Student: The target is very short patch repair endonuclease from Alphaproteobacteria.

Target sequence: MPSRKIPWKEDPAHRSWTMAQVKSKNTTPEVLVRRAAHAMGLRFRLHRKDLPGKPDLVFPKWRVAVFVNGCFWHCHVGCGRARVPRSNKAYWVRKLDRNVQRDRQTTRSLRKAGWRVIVIWECETKRAALLTSKLRRVALARAHG

Starting binder: MSAEDLSEEERRRRERALFRAMMRGIYKLMGSYDRVLAAGPDSEEGKRLREEFEERFEALKQRMLELARKNGLSTSEVERPFKFFRRLVDD

Predicted starting complex, target first:
């Protein structure tokens, strides 16, 4: 029988999430981002239907829109999750590129309306220290203003 | 067993396993759809292959939803990728 993996690493980011286990059924990347933002004291809103692309989180105080993107669907280069079948690769790349173009248009529309846009990739949400670092950008740019 | 009873490490392990299984299945669905395209979607063979694709699509989606529920994981992690994949195919 294969031995079980070492069940607990001494990664501080991993430990910080143990106590934050949610009683809800939601452990999605979006939930992880919301919890990290809440733990940092960043007040946000959800489900702003009036904004292009319906951002996953909105921080009105800093006028920031945050998208939590799946690595495969939004072609996160270099993360290892963005792959297409080798057969007919050009076809699937073109199809996925339409999503990238849609993301670009959404970003332009938001910026034209005065919003800053931050993208947090699904793979980034799994490392609490990295996620916290990305979220610091929400408030730090304002603080330097 | 509720998600609240799982250690963070076990939950992450289950999430990774669900994601890998789902993406392997979606990768196979892309291959199945490639056969539809190669046969010509409007041809008799293409229509037959499309029906097979649709059956596999729905079967995989339902299996992934059930697996998520049984493991105390959010079904939104399944529903969103499948909704997006449907749009990608139907474009």
């Amino acid at each position: 029988m294969p031995s079980r993996k070492i069940p607990w690493k001494e990664d501080p980011a991993h430990r910080s999430w143990t106590m934050a286990q949610v009683k809800s059924k939601n452990t999605t990347p979006e939930v992880l981002v919301r919890r990290a933002a809440h733990a940092m004291g960043l007040r946000f809103r959800l489900h702003r239907k009036d904004l292009p692309g319906k951002p996953d989180l909105v921080f009105p105080k800093w006028r920031v829109a945050v998208f939590v993107n799946g690595c495969f669907w939004h072609c996160h280069v270099g993360c290892g999750r963005a792959r297409v079948p080798r057969s007919n690769k050009a076809y699937w790349v073109r199809k996925l590129d339409r999503n990238v173009q849609r993301d670009r248009q959404t970003t332009r529309s938001l910026r034209k309306a005065g919003w800053r846009v931050i993208v947090i990739w699904e793979c980034e949400t799994k490392r609490a220290a990295l996620l916290t670092s990305k979220l610091r950008r929400v408030a730090l740019a304002r603080a330097h203003g | 067993m509720s998600a609240e009873d799982l250690s963070e490490e076990e939950r992450r392990r289950r999430e990774r396993a669900l994601f890998r299984a789902m993406m392997r299945g979606i990768y196979k669905l892309m291959g199945s759809y490639d056969r539809v395209l190669a046969a010509g979607p409007d041809s008799e063979e293409g229509k037959r292959l499309r029906e097979e694709f649709e059956e596999r699509f729905e079967a995989l989606k339902q299996r992934m939803l059930e697996l998520a529920r049984k493991n105390g994981l959010s079904t939104s992690e399944v529903e969103r990728p499948f909704k997006f994949f449907r749009r990608l195919v139907d474009d």

All structures and outcomes here come from computational prediction, not measurement.

Would you expect E4Q in the binder to destabilise the complex?

Tutor: No, predicted stability stays about the same. E4 lies in a loop and only grazes the target's K23, so it probably has little to lose. The model cannot place Q4 reliably, which leaves its contacts uncertain. The starting design remains the parent, the best so far on which each swap is made.

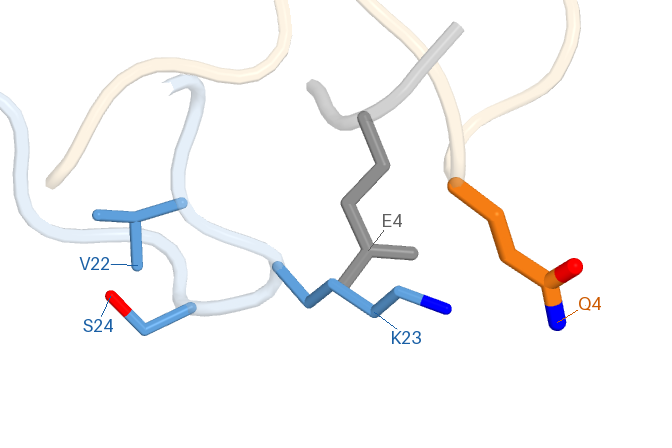
E4Q laid onto the earlier pose near target V22, K23 and S24, with the old side chain gray, the new one orange and target residues blue. Here and below, any dashes link polar atoms that lie close in one sampled model; the text goes by what most predictions agree on, which may be fewer bonds.

Student: What is the expected outcome of F19Y relative to the parent?

Tutor: Binding is likely improved. F19, in helix 1, rests against the target's R81. Tyrosine keeps that contact and adds a hydrogen bond to R81's backbone, so the added hydroxyl plausibly accounts for the gain. The pose also shifts, and the binder's F84 loses touch with target N99. F19Y is carried forward.

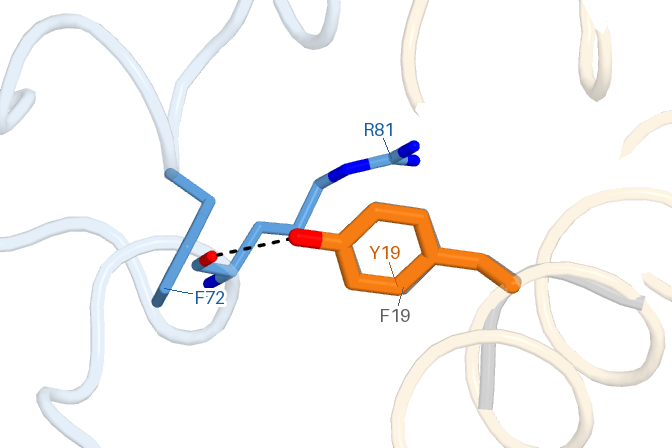
F19Y with target F72 and R81, the old binder laid onto the new pose.

Student: Up, down or flat: predicted binding after F84M?

Tutor: Up. Both side chains reach from helix 4 to the target's W73, so the contacts alone don't explain it. The pose moves, and flexible methionine may settle against the tryptophan more comfortably than a rigid ring does. The parent now carries F19Y+F84M.

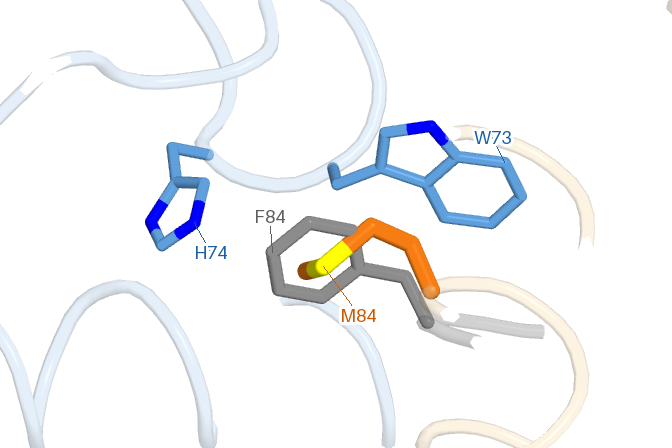
F84M beside target W73 and H74.

Student: Would you expect L88S to destabilise the complex?

Tutor: Yes, the predicted loss is large. L88, in helix 4, nestles among the target's W73, W92, K95 and L96. Serine keeps the backbone hydrogen bond to K95, but its packing is reduced to W73. The binder's D91 also loses its backbone bond to K95, and a new contact between binder M30 and target W73 does not compensate. A small polar side chain probably leaves this greasy patch underfilled.

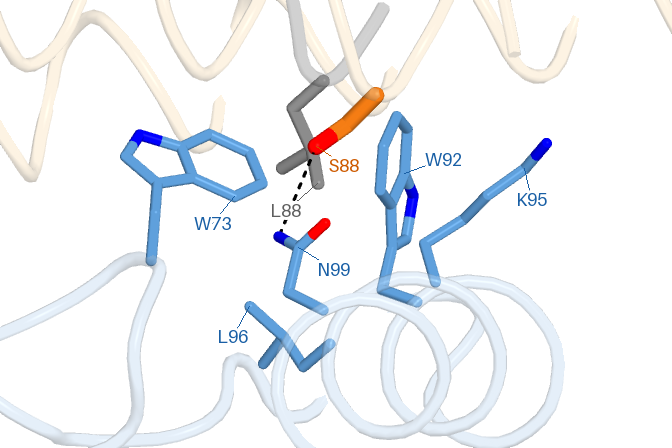
L88S with target W73, W92, K95, L96 and N99.

Student: How is M23T expected to compare with the parent?

Tutor: Binding is likely much impaired. M23 extends from helix 1 onto the target's F72, whereas threonine makes no lasting contact, presumably because it is too short. Elsewhere, the binder's Y27 trades target P85 for R83, and its R80 loses a hydrogen bond to the backbone of target V68.

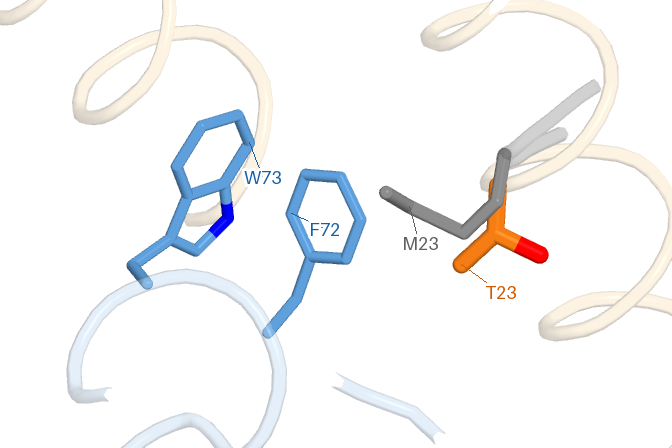
M23T near target F72 and W73.

Student: Is predicted binding up, down or flat after M30V?

Tutor: Down. This position is in the loop after helix 1, and valine touches the same target residues as methionine: F72, P85 and W92. But the pose shifts. The binder's M23 leaves F72, and its Y27 loses both P85 and a hydrogen bond to the backbone of target R83. Binder Y19 gains contacts with target P29 and E122, while binder R12 approaches the like-charged target R35. A branched side chain may sit awkwardly here and displace its neighbours.

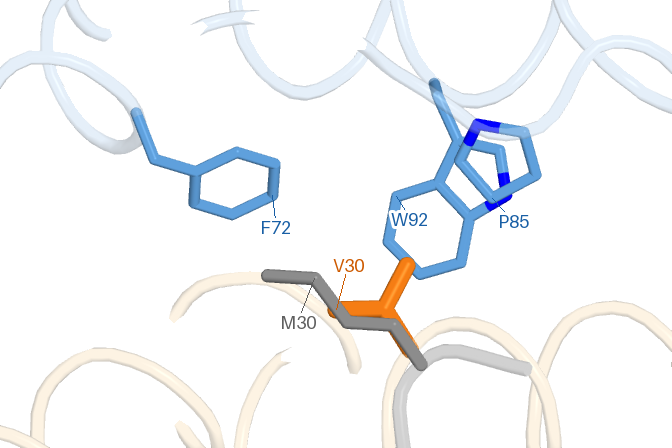
M30V with target F72, P85 and W92, the old binder laid onto the new pose.

Student: Would R12K destabilise the complex?

Tutor: No, stability likely stays the same. Arginine and lysine at this helix 1 position both just brush the target's K126. The swap preserves the positive charge at the fringe of the interface, so little changes, and the parent stands.

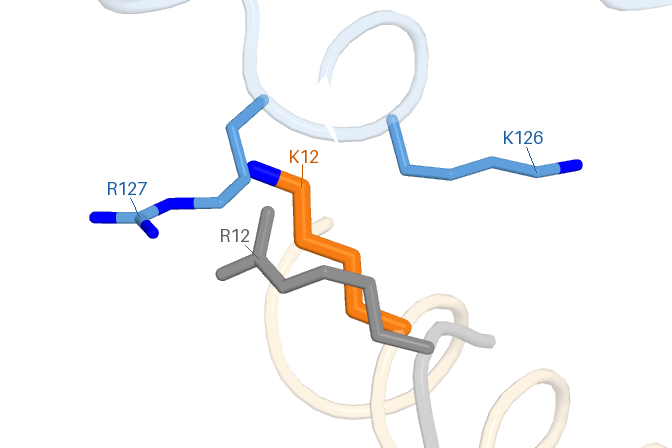
R12K near target K126 and R127.

Student: What outcome is expected for R80M against the parent?

Tutor: Binding is likely impaired. R80, in helix 4, lies against the target's E30, forms a salt bridge with it and hydrogen-bonds to the backbone of target V68. Methionine is long but can make neither polar interaction. It hardly reaches E30, and the pose shifts. This site appears to need arginine's charged, hydrogen-bonding tip.

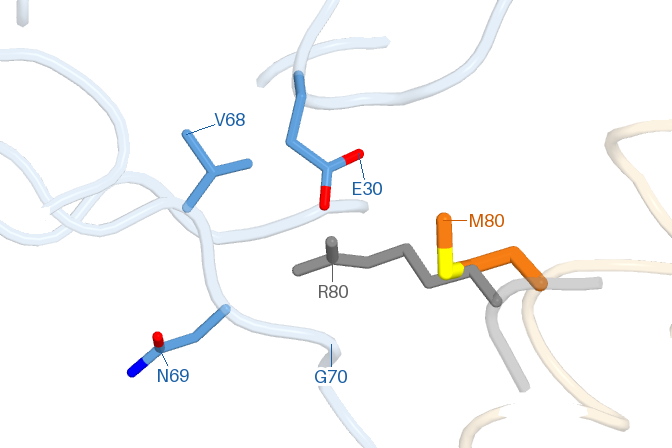
R80M with target E30, V68, N69 and G70.

Student: Up, down or flat in the predictions: L88M?

Tutor: Flat. Methionine covers the same target residues as leucine, W73, W92, K95 and L96, and keeps the backbone bond to K95. The pose shifts, bringing binder Y33 against target Y91 and binder D91 into a salt bridge with target R98, with no clear net benefit. Together with serine, this suggests that hydrophobic bulk matters more here than exact shape. The parent keeps leucine.

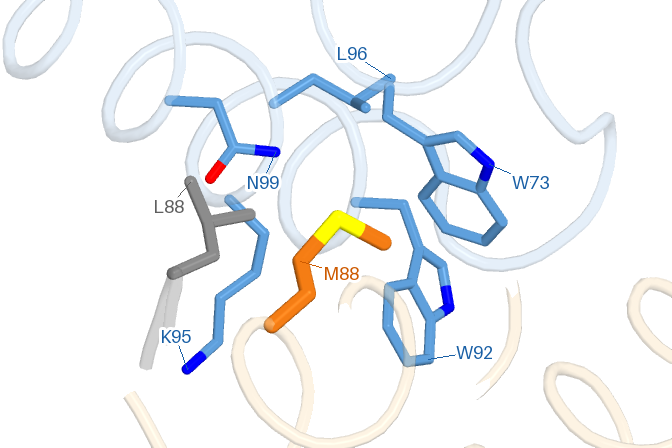
L88M with target W73, W92, K95, L96 and N99.

Student: Would you expect S74L to make the complex less stable?

Tutor: No, predicted stability is much the same. S74, in the loop before helix 4, touches the target's K25 and N26. In a shifted pose, leucine touches N26 and T27 instead. These neighbours are polar and probably offer a hydrophobic side chain little reward. Serine stays.

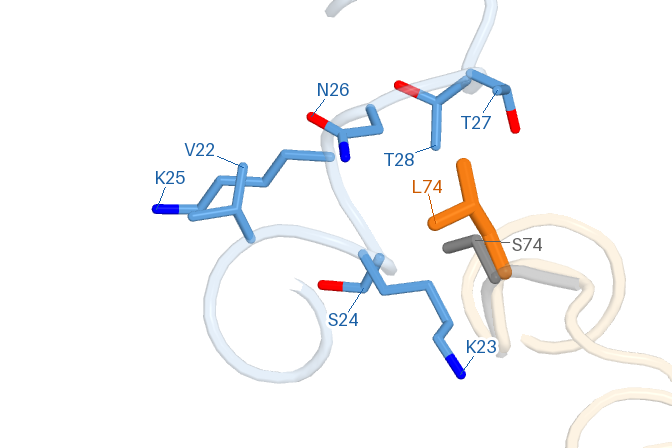
S74L along target residues V22 to T28, the old binder laid onto the new pose.

Student: How should M30L fare relative to the parent?

Tutor: Binding is likely much impaired. Methionine lies against the target's F72, P85 and W92, but with leucine the model finds no trustworthy pose, so there are no new contacts to interpret. Like valine, leucine is branched and may fit this loop poorly, though that is only a guess.

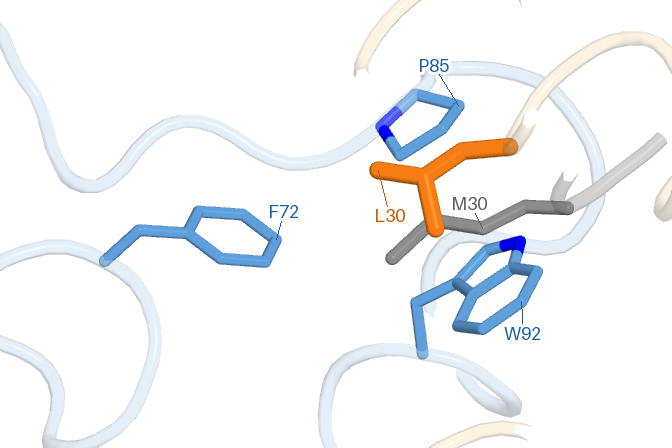
M30L near target F72, P85 and W92.

Student: Does M30G send predicted binding up, down or leave it flat?

Tutor: Up, by a large margin. Glycine gives up methionine's packing against target F72, P85 and W92, and its backbone hydrogen-bonds to target N88. The pose changes: binder I26 now meets W92, and binder Y27 makes backbone hydrogen bonds to N88 and W92. These apparently outweigh the loss of Y27's bond to target R83, binder Y33's contact with W92 and binder D34's bond to target S87.

Smaller is not simply better, since valine is predicted to hurt. More likely, having no side chain lets the loop bend and brings the end of helix 1 close to the target. The parent becomes F19Y+F84M+M30G.

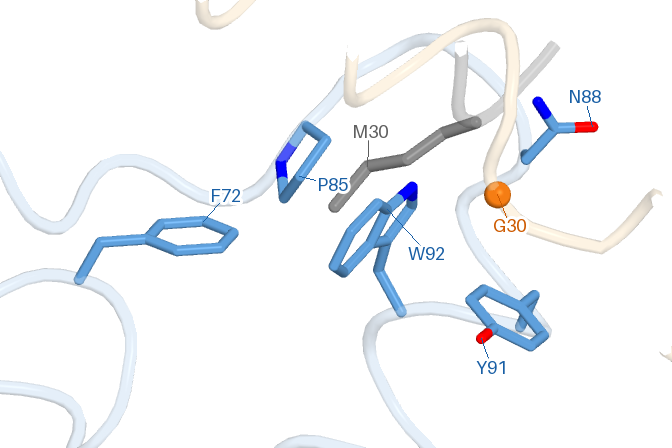
M30G with target F72, P85, N88, Y91 and W92.

Student: Would you expect I26F to destabilise the complex?

Tutor: Yes, it is likely destabilised a great deal. I26, in helix 1, leans on the target's W92, and phenylalanine touches both W92 and W73. However, binder M23 loses W73, and the backbone hydrogen bonds from binder Y27 to W92 and from binder K28 to target N88 disappear. The larger ring probably crowds its neighbours and props the helix away.

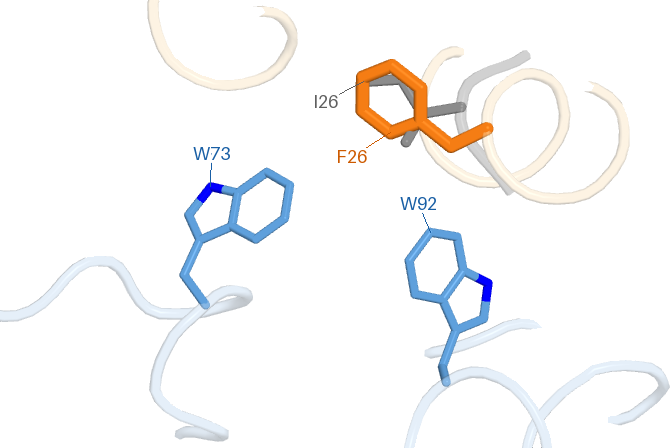
I26F beside target W73 and W92.

Student: What is the expected result of Q62E relative to the parent?

Tutor: Binding is likely comparable. Neither side chain at this helix 3 position makes a persistent contact with the target, so the added negative charge has no evident partner to attract or repel. The parent is unchanged.

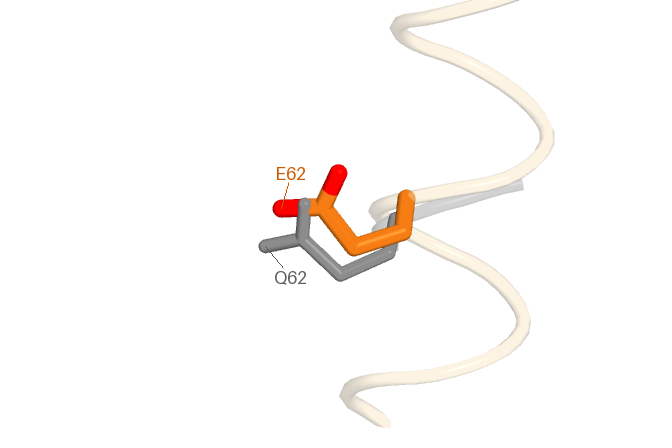
Q62E, with no target residue close enough to be drawn.

Student: Predicted binding after L88D: up, down or flat?

Tutor: Far down. In this parent, leucine fits against the target's W73, Y91, W92 and K95. Aspartate retains K95, backbone bond included, and adds a hydrogen bond to target N99, but abandons the aromatic rings. Binder M23 also loses W73, Y27 loses its packing with W92, and K28 loses its backbone bond to target N88. As with serine, missing hydrophobic cover is the likely cause, and burying a charge may add to the cost.

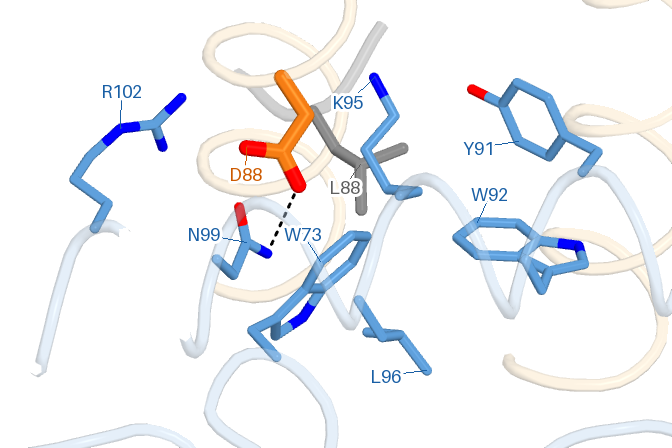
L88D with target W73, Y91, W92, K95, L96, N99 and R102.

Student: Would P81Q destabilise the complex?

Tutor: No, stability is predicted to hold about level. P81, in helix 4, only skims the target's W73, while glutamine hydrogen-bonds to it. Binder S74 gains a backbone bond to target N26, and binder R80 gains packing with target E30. Against that, binder Y19 loses its bond to target R81, and binder E77 exchanges its salt bridge with target K126 for a spot near the like-charged E122. Gains and losses seem to cancel, so proline stays.

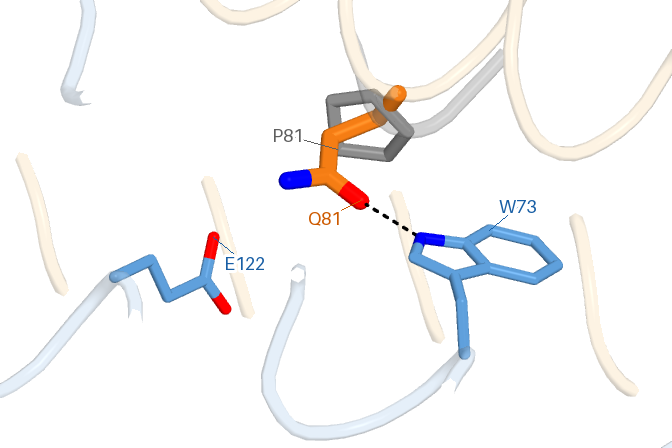
P81Q with target W73 and E122.

Student: Which design comes out best overall?

Tutor: The one carrying F19Y+F84M+M30G. It is predicted to bind far better than the start, and its interface is modelled with confidence.

Final binder: MSAEDLSEEERRRRERALYRAMMRGIYKLGGSYDRVLAAGPDSEEGKRLREEFEERFEALKQRMLELARKNGLSTSEVERPFKMFRRLVDD

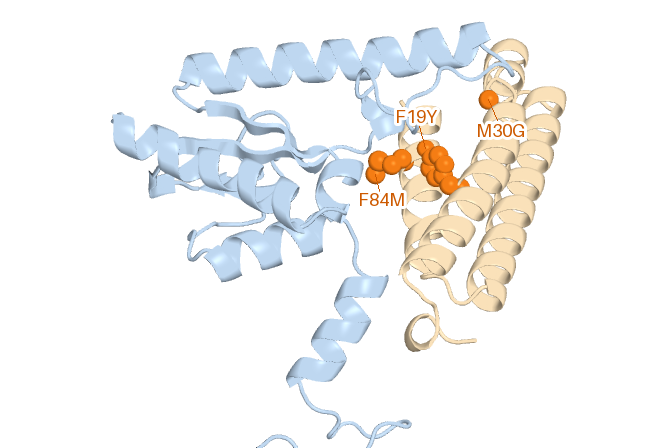
The whole final complex, with the target pale blue, the binder pale orange and side chains that differ from the start as orange spheres.

Student: What does this target want from a binder?

Tutor: The predictions favor well-fitted hydrophobic cover over the target's F72, W73 and W92. On the binder, that means long methionine at 23, isoleucine rather than phenylalanine at 26, methionine over phenylalanine at 84, and leucine or methionine at 88. The binder's Y27 and F85 also cover this patch in the model, though neither is tested by a swap.

Around that core, they favor specific polar contacts: tyrosine at binder position 19 for the backbone of target R81, arginine at 80 for target E30, and glycine at 30, which seems to let the binder's backbone reach target N88. Binder positions 12, 62, 74 and 81 tolerate the swaps tried, as does 4, with less certainty.

The predictions argue against short polar or charged side chains at 23 or 88, valine or leucine at 30, an aromatic ring at 26, and removing the charge at 80. They favor a new contact only when it does not cost more among the neighbouring ones.